A lone histidine sits in the loop that joins a helix to a strand on S-adenosylmethionine decarboxylase from a Thorarchaeota archaeon. The helix beside it is rich in charged side chains, while the strand offers a methionine and valines. Here an antibody Fv is edited against that surface. All structures and binding effects are computed, not measured, and may be mistaken.

Target sequence: MMSLGVSVLIDLFGVTDPRPHQADWWERTLEDAVRVAGLTEIGLLAHQFPDQLHPGAGGLGHERPGGATAVALLAESHISVHTWPEFGRVLVDILTCGSNMDVDAVADLIEKSVPHTDMVVTRVPRGGDHE

Starting antibody: VH: QVQLVQSGAEVKKPGASVKVSCKASGYTNTSLTISWVRQAPGQGLEWMGVIKYFGRTNYAQKLQGRVTMTTDTSTSTAYMELRSLRSDDTAVYYCARIVSGAAMVWGQGTTVTVSS VL: DIQMTQSPSSLSASVGDRVTITCRASEDIPNIFSWYQQKPGKAPKLLIYADSQLHTGVPSRFSGSGSGTDFTLTISSLQPEDFATYYCQQGFYIWTFGQGTKLEIK

In silico complex, binder last:
């Protein structure tokens, strides 16, 4: 069976370090990921969700840290990230349609760059014949 | 959580081959990074090699040419085949799942005995 | 090739003692060090990963430290269940183990 592409889904758990929940951290990390993938970046967008003040009883508040979302747009591929500091989670999606992407190198970079207690990698074929 | 269940004990003659399986229960369609480690009787741990998420391998120099590691993602099973067995290959063979550069989960071990 | 020298090779200690086991790498390479405990007839068990991170469920009397080429596992107050063989491991995907330290009850 031929697929048009593959999705590589990377779920990182126990991510309590604040750095991988910052958009500017992911801007730098995704630039590195594009470089190790061996592909050319078309664009990169990252967004920082603001910390939220969570009012407590009696008027005392505390901040809930904001996460980040980011996407690197590549020739025939993209890499996207979304983080949830409140759950210590980072989700990375890689969709690639070409054999030129070094997905192992991208996964290695992410595993080494993001402190975590567990990591699950799933591979899903995409866009193949479905009869 | 995740368990690694290995195939049973094997007795082999010198010159034969052995293939040990390592099934990851609790996941389906999951790509695994699996390290293989052996331990001869009364000896320390010896790294044999690694197979990464999508089939890329690195083998210990000493075993290069005699070992092959593979995976079957559909069954979440890793395999290690050691060929041209010698008596000093007698050991317990372990698979281990790498997380953060460490063996977070170990298989129960497979005893391989090579005797004439 | 990285060589790992683990010391001591064996150690006798009493319950309540502070125990230190050292691992030295032959080269100052970016270090990801892990420590394992193994009891006879059992698979090894992870204690410390990423140099100093305590694995889930491991008692806080275990700690890892070090930098450069020298790394240390410390047990702050030895318990009866801690008598085992201990191994250090260097590397993220390509591994080298130390020779092991057998910890025996005095």

H: and L: mark the antibody's heavy and light chains, and residues without a prefix are the target's. Numbering runs sequentially along each chain. Each mutant is compared with the parent, the best design up to that point.

## An edit in each heavy loop

Q: What do H:Thr30Pro, H:Tyr53Ile and H:Arg97Ser do together?

A: The mutant scores far below the parent, and cannot be placed reliably on the target. In the parent, H:Thr30 rests on Val120, while H:Tyr53 lies against Ala107, Met119 and Val121 and hydrogen bonds to Glu111. H:Arg97 pairs with Asp118 and bonds to the Met119 backbone. All three touch the strand, so the blame cannot be divided.

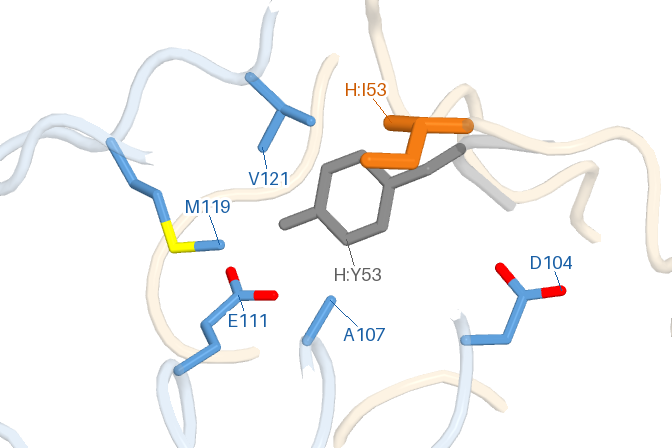
H:Tyr53Ile laid onto the parent's pose near Ala107, Glu111, Met119 and Val121, with the old side chain gray, the new one orange and target residues blue. Dashes in these pictures mark polar contacts in a single prediction; some don't hold up in repeat predictions, and the text doesn't count them.

## Two amides in CDR-H2

Q: How does H:Lys52Gln with H:Tyr53Asn fare?

A: Computed binding goes down sharply, with no dependable pose. Glutamine lacks the charge that pairs H:Lys52 with Asp108, and asparagine is small and polar where the tyrosine covers a greasy patch. Either could matter.

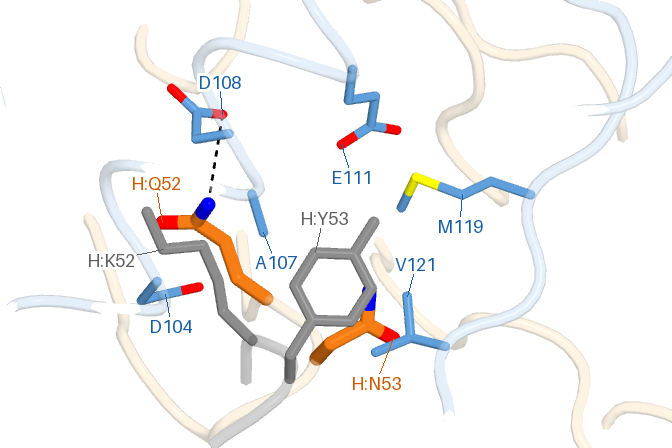
H:Lys52Gln and H:Tyr53Asn near Asp108, Glu111, Met119 and Val121.

## Exchanging two rings

Q: What about H:Tyr53Ile alongside L:Phe92Arg?

A: This pair is predicted to destabilize the complex severely, leaving its geometry uncertain. L:Phe92, in CDR-L3, lies against Glu111 and Lys112, and arginine would bring positive charge next to that lysine. Isoleucine keeps H:53 hydrophobic but may lack the ring's reach.

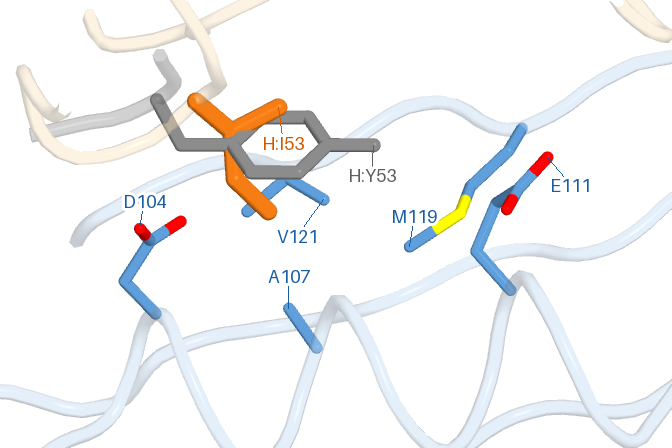
H:Tyr53Ile near Ala107, Glu111, Met119 and Val121.

## CDR-L1 and CDR-L2

Q: What follows from L:Ile32Val and L:Gln53Ile?

A: The mutant is superior by the score, and both edits enter the parent. Neither position touches the target consistently before or after, so the contacts do not explain the gain.

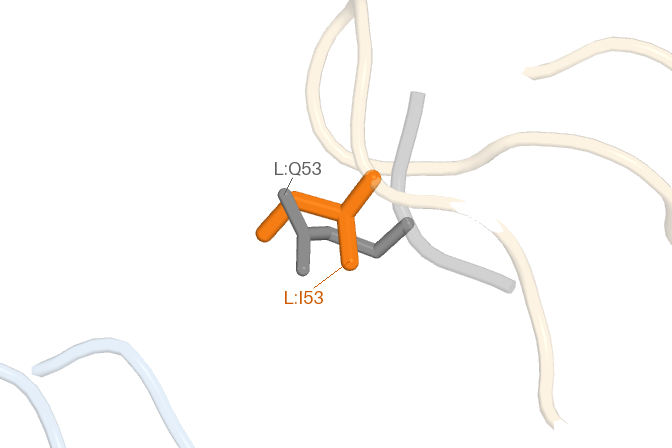
L:Gln53Ile, with no target residue close enough to be drawn.

## A charge reversal and two smaller side chains

Q: How do H:Arg97Asp, L:Tyr49Ser and L:Phe92Leu combine?

A: They are expected to hurt badly, and no trustworthy pose emerges. Aspartate at H:97 would face Asp118, plausibly turning attraction into repulsion. Leucine also removes the ring beside Glu111 and Lys112, while the framework residue L:Tyr49 only grazes Thr117 in the parent.

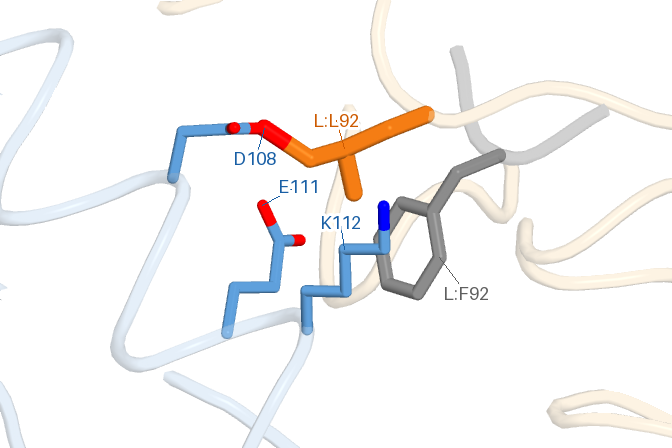
L:Phe92Leu near Asp108, Glu111 and Lys112.

## Serine and tyrosine

Q: What happens with H:Thr30Ser and L:Phe92Tyr?

A: Computed binding goes up, and both edits are kept. H:Ser30 trades contact with Val120 for a hydrogen bond to Asp118, and L:Tyr92 keeps a ring against Glu111 and Lys112.

Nearby, H:Ser31 gains a backbone-to-backbone bond with Met119, H:Arg56 pairs with Asp108, and H:Val99 meets His116. H:Phe54 leaves Val8, and H:Arg97 loses its bond to Met119. The new polar contacts may outweigh these losses, though neither edit can take sole credit.

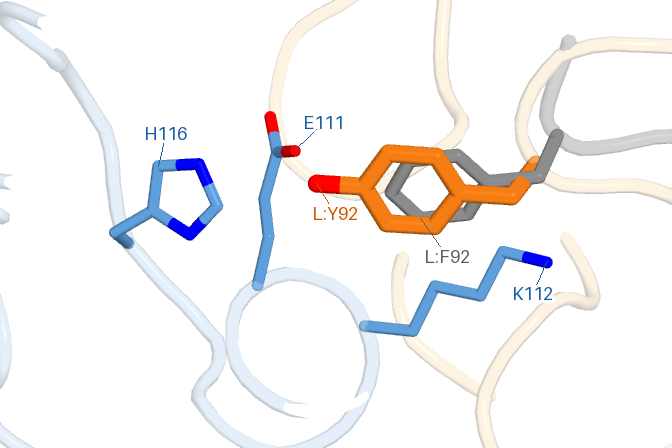
L:Phe92Tyr near Glu111, Lys112 and His116.

## Two aromatics and a valine

Q: What is the effect of H:Lys52Phe, H:Ile98Val and L:Pro30Tyr?

A: The trio is predicted to stabilize the complex and is carried forward. H:Phe52 lies against Asp108 in place of the salt bridge, so that charge pair appears dispensable. H:Val98 and L:Tyr30 brush Glu111 and Arg28 respectively, where their predecessors made no lasting contact.

The antibody also shifts. H:Phe54 gains contact with Asp104, H:Arg56 a salt bridge to Asp102, and H:Ser100 a backbone hydrogen bond to Glu111. H:Ser31 stops resting on Val120 and Val121, and H:Phe54 on Val121. The benefit may come from this reseating as a whole.

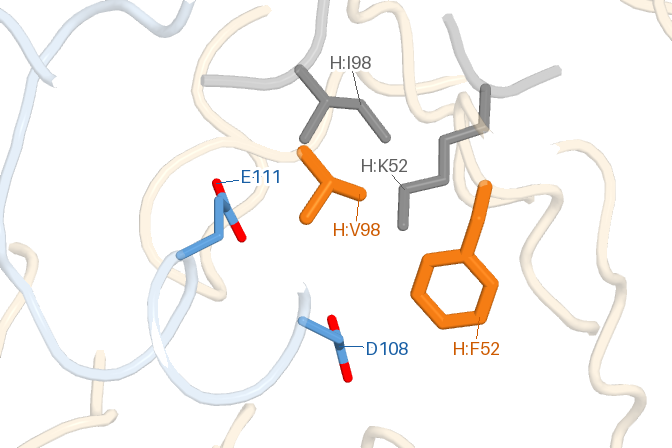
H:Lys52Phe and H:Ile98Val near Asp108 and Glu111.

## Around the histidine loop

Q: Where do H:Ser100Gly and L:Asn31Thr lead?

A: To a score far below the parent's, with no reliable placement. H:Ser100, in CDR-H3, hydrogen bonds to both the side chain and backbone of His116, and L:Asn31 bonds to the Ser113 backbone. Glycine has no hydroxyl and threonine is shorter than asparagine, so both anchors may be compromised.

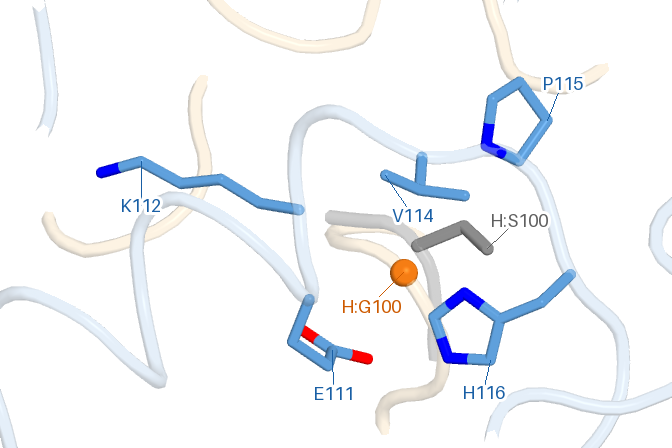
H:Ser100Gly laid onto the parent's pose near Glu111, Pro115 and His116.

## Moving hydroxyls on the heavy chain

Q: What do H:Tyr53Phe, H:Arg56Ser and H:Val99Thr change?

A: The mutant scores about level with the parent, which stays. Phenylalanine covers Met119 and Val121 as tyrosine does, suggesting that the ring matters more than the hydroxyl. Threonine, shaped like valine, still meets His116 and Thr117. H:Ser56 gives up salt bridges to Asp102 and Asp104 and only skims the latter, at no evident net cost.

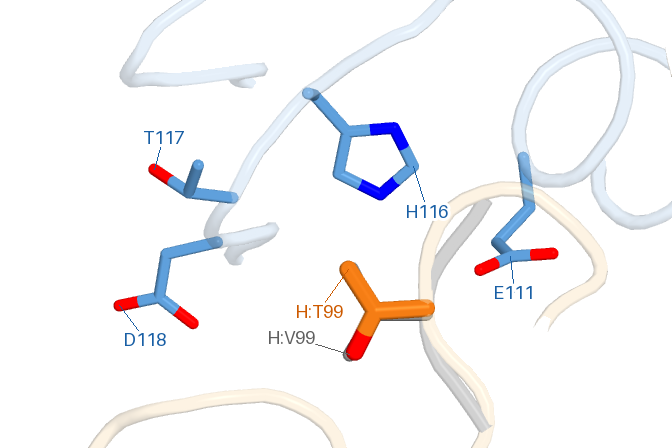
H:Val99Thr near His116, Thr117 and Asp118.

## Histidine and tryptophan on the light chain

Q: How does the complex respond to L:Asn31His and L:Gly91Trp?

A: Computed binding drops steeply. Tryptophan presses against Lys112, which glycine hardly reaches, but histidine loses the bond to Ser113. Arg19 also loses its hydrogen bond with the L:Ala50 backbone and its salt bridge with L:Asp51, and L:Tyr92 leaves Leu109. The added bulk may push the light chain out of position.

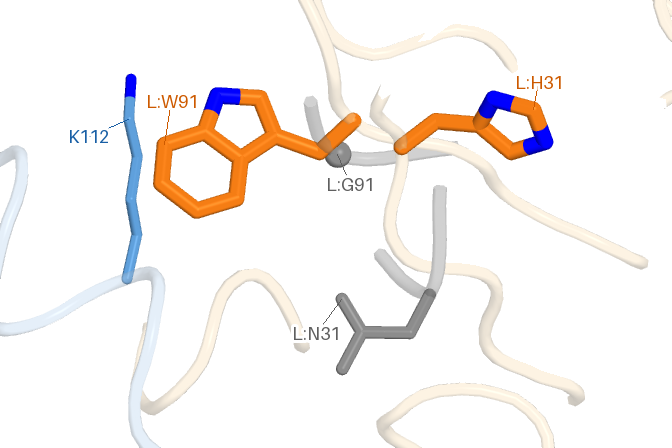
L:Asn31His and L:Gly91Trp near Lys112, with the parent laid onto the new pose.

## CDR-H3 and the light framework

Q: What comes of H:Val99Gln with L:Tyr49Phe?

A: Predicted binding is essentially unchanged, and neither edit is kept. Glutamine stays against His116 and adds hydrogen bonds to the backbone of His116 and Thr117. Phenylalanine sits on Pro115 just as tyrosine does. L:Tyr30 settles against Arg28 and L:Tyr92 bonds to Asp32, but the H:Arg97 salt bridge to Asp118 disappears. Gains and losses may cancel.

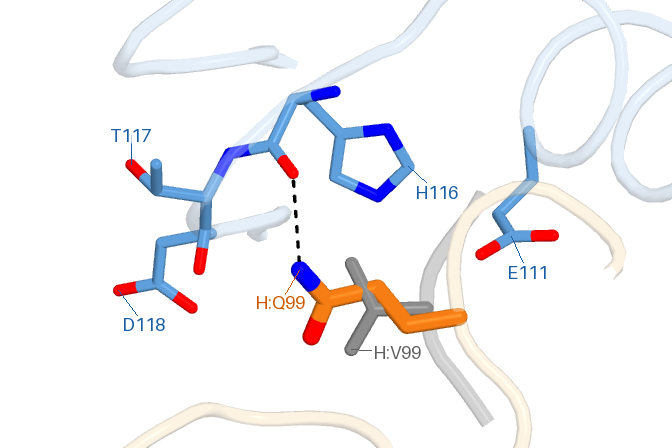
H:Val99Gln near His116, Thr117 and Asp118.

## Serine and glycine positions

Q: What if H:Ser31Ile accompanies L:Gly91Glu?

A: The mutant is far inferior by the score, and its pose is unresolved. H:Ser31 hydrogen bonds to the Met119 backbone, where a branched, greasy side chain may fit poorly. Glutamate could in principle pair with Lys112, but it needs room that L:Gly91 may not have.

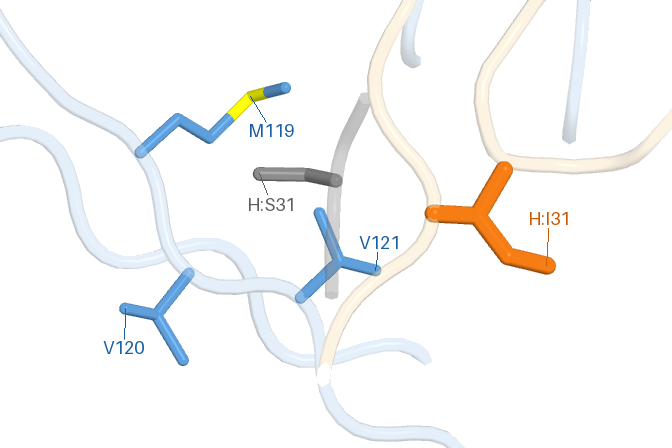
H:Ser31Ile laid onto the parent's pose near Met119, Val120 and Val121.

## Near the end of the helix

Q: How do L:Asn31Tyr and L:Tyr92Arg perform?

A: They are expected to hurt a great deal. L:Tyr31 lies against Arg19 and Ser113 but lacks asparagine's hydrogen bond. L:Arg92 keeps the backbone bond to Lys112 while losing the ring's packing against Leu109 and Lys112. Once again L:Ala50 and L:Asp51 let go of Arg19, and L:Ile53 leaves Asp17, suggesting that the disturbance spreads into CDR-L2.

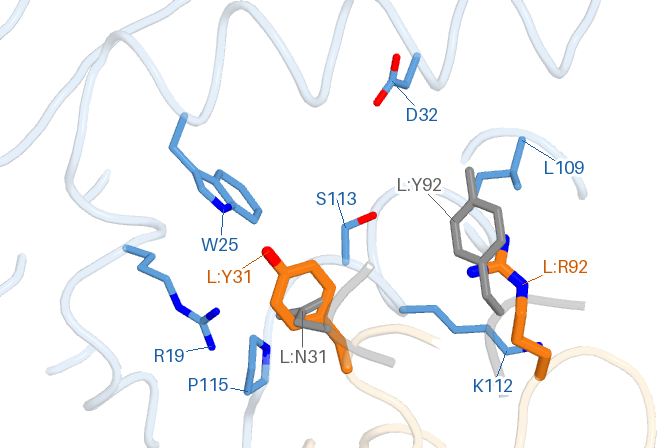
L:Asn31Tyr and L:Tyr92Arg near Arg19, Leu109, Lys112 and Ser113.

## Three larger side chains

Q: What results from H:Ser100His, L:Asn31Glu and L:Val32Trp?

A: A large predicted destabilization, with no credible pose. The edits replace the partners of His116 and Ser113 and put tryptophan where L:Val32 now nestles against Lys112. Crowding is plausible, and glutamate cannot ordinarily donate a hydrogen bond to a backbone carbonyl as asparagine can.

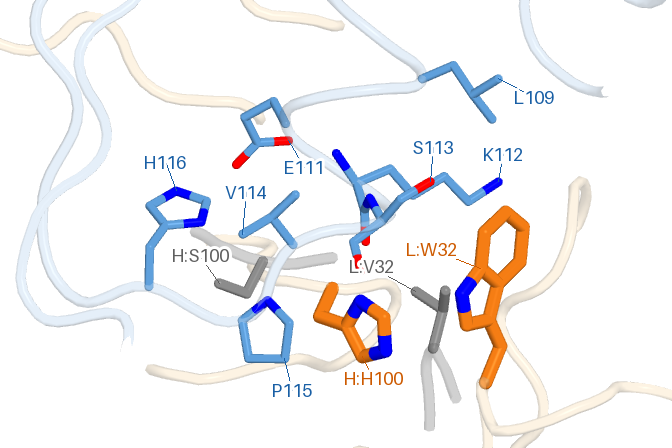
H:Ser100His and L:Val32Trp near Lys112, Ser113 and His116.

## Hydrophobic exchanges

Q: What do H:Gly101Ala, L:Val32Ile and L:Ile53Phe do?

A: This mutant scores well below the parent, a large drop, and its placement is unclear. H:Gly101 and L:Val32 both border Lys112, and each grows by a carbon, with L:32 returning to its starting residue. L:Ile53, which now contacts Asp17 and Pro115, becomes a ring. The fit may be too snug for these additions, though none is tested alone.

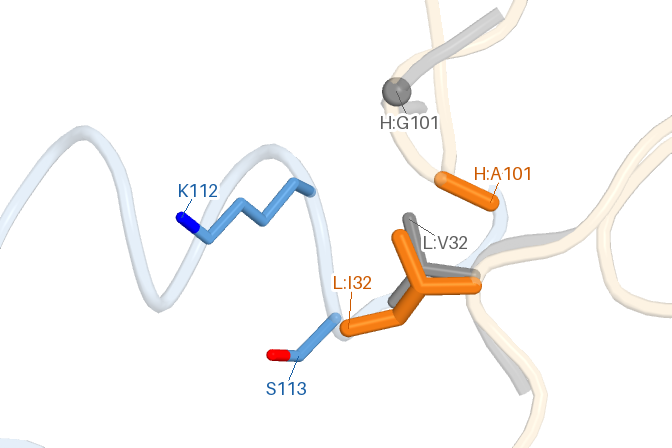
L:Val32Ile and H:Gly101Ala laid onto the parent's pose near Lys112 and Ser113.

## What this target wants

The best design carries H:Thr30Ser, H:Lys52Phe, H:Ile98Val, L:Pro30Tyr, L:Ile32Val, L:Gln53Ile and L:Phe92Tyr. It scores far above the start, and its interface is modelled with confidence.

Final antibody: VH: QVQLVQSGAEVKKPGASVKVSCKASGYTNSSLTISWVRQAPGQGLEWMGVIFYFGRTNYAQKLQGRVTMTTDTSTSTAYMELRSLRSDDTAVYYCARVVSGAAMVWGQGTTVTVSS VL: DIQMTQSPSSLSASVGDRVTITCRASEDIYNVFSWYQQKPGKAPKLLIYADSILHTGVPSRFSGSGSGTDFTLTISSLQPEDFATYYCQQGYYIWTFGQGTKLEIK

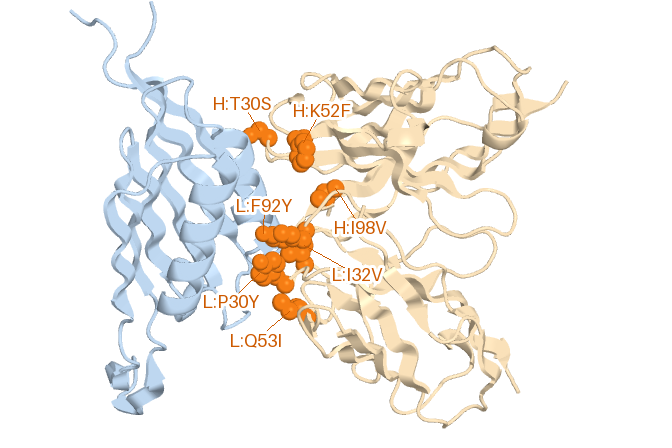
The whole final complex, with the target pale blue, the antibody pale orange and side chains that differ from the start as orange spheres.

Every mutant combines edits, so the preferences for individual positions are inferences. The predictions favor aromatic rings at H:53, over Met119 and Val121, and at L:92, against Leu109 and Lys112. Phenylalanine also suits H:52 beside Asp108. They favor compact hydrogen bonders along the target's backbone: H:Ser31 at Met119, H:Ser100 at His116 and L:Asn31 at Ser113. CDR-L2 completes the modelled interface, with L:Ala50 and L:Asp51 holding Arg19 and L:Ile53 against Asp17 and Pro115.

Arginine is the safer choice at H:97, facing Asp118, although one mutant loses that salt bridge without a net penalty. There appears to be more freedom at H:56 and H:99, and the hydroxyls at H:53 and L:49 seem optional.

The predictions argue against nonaromatic replacements at H:53 or L:92, changes to the compact hydrogen bonders, and added bulk around Lys112, where L:Val32, L:Gly91 and H:Gly101 seem best left small.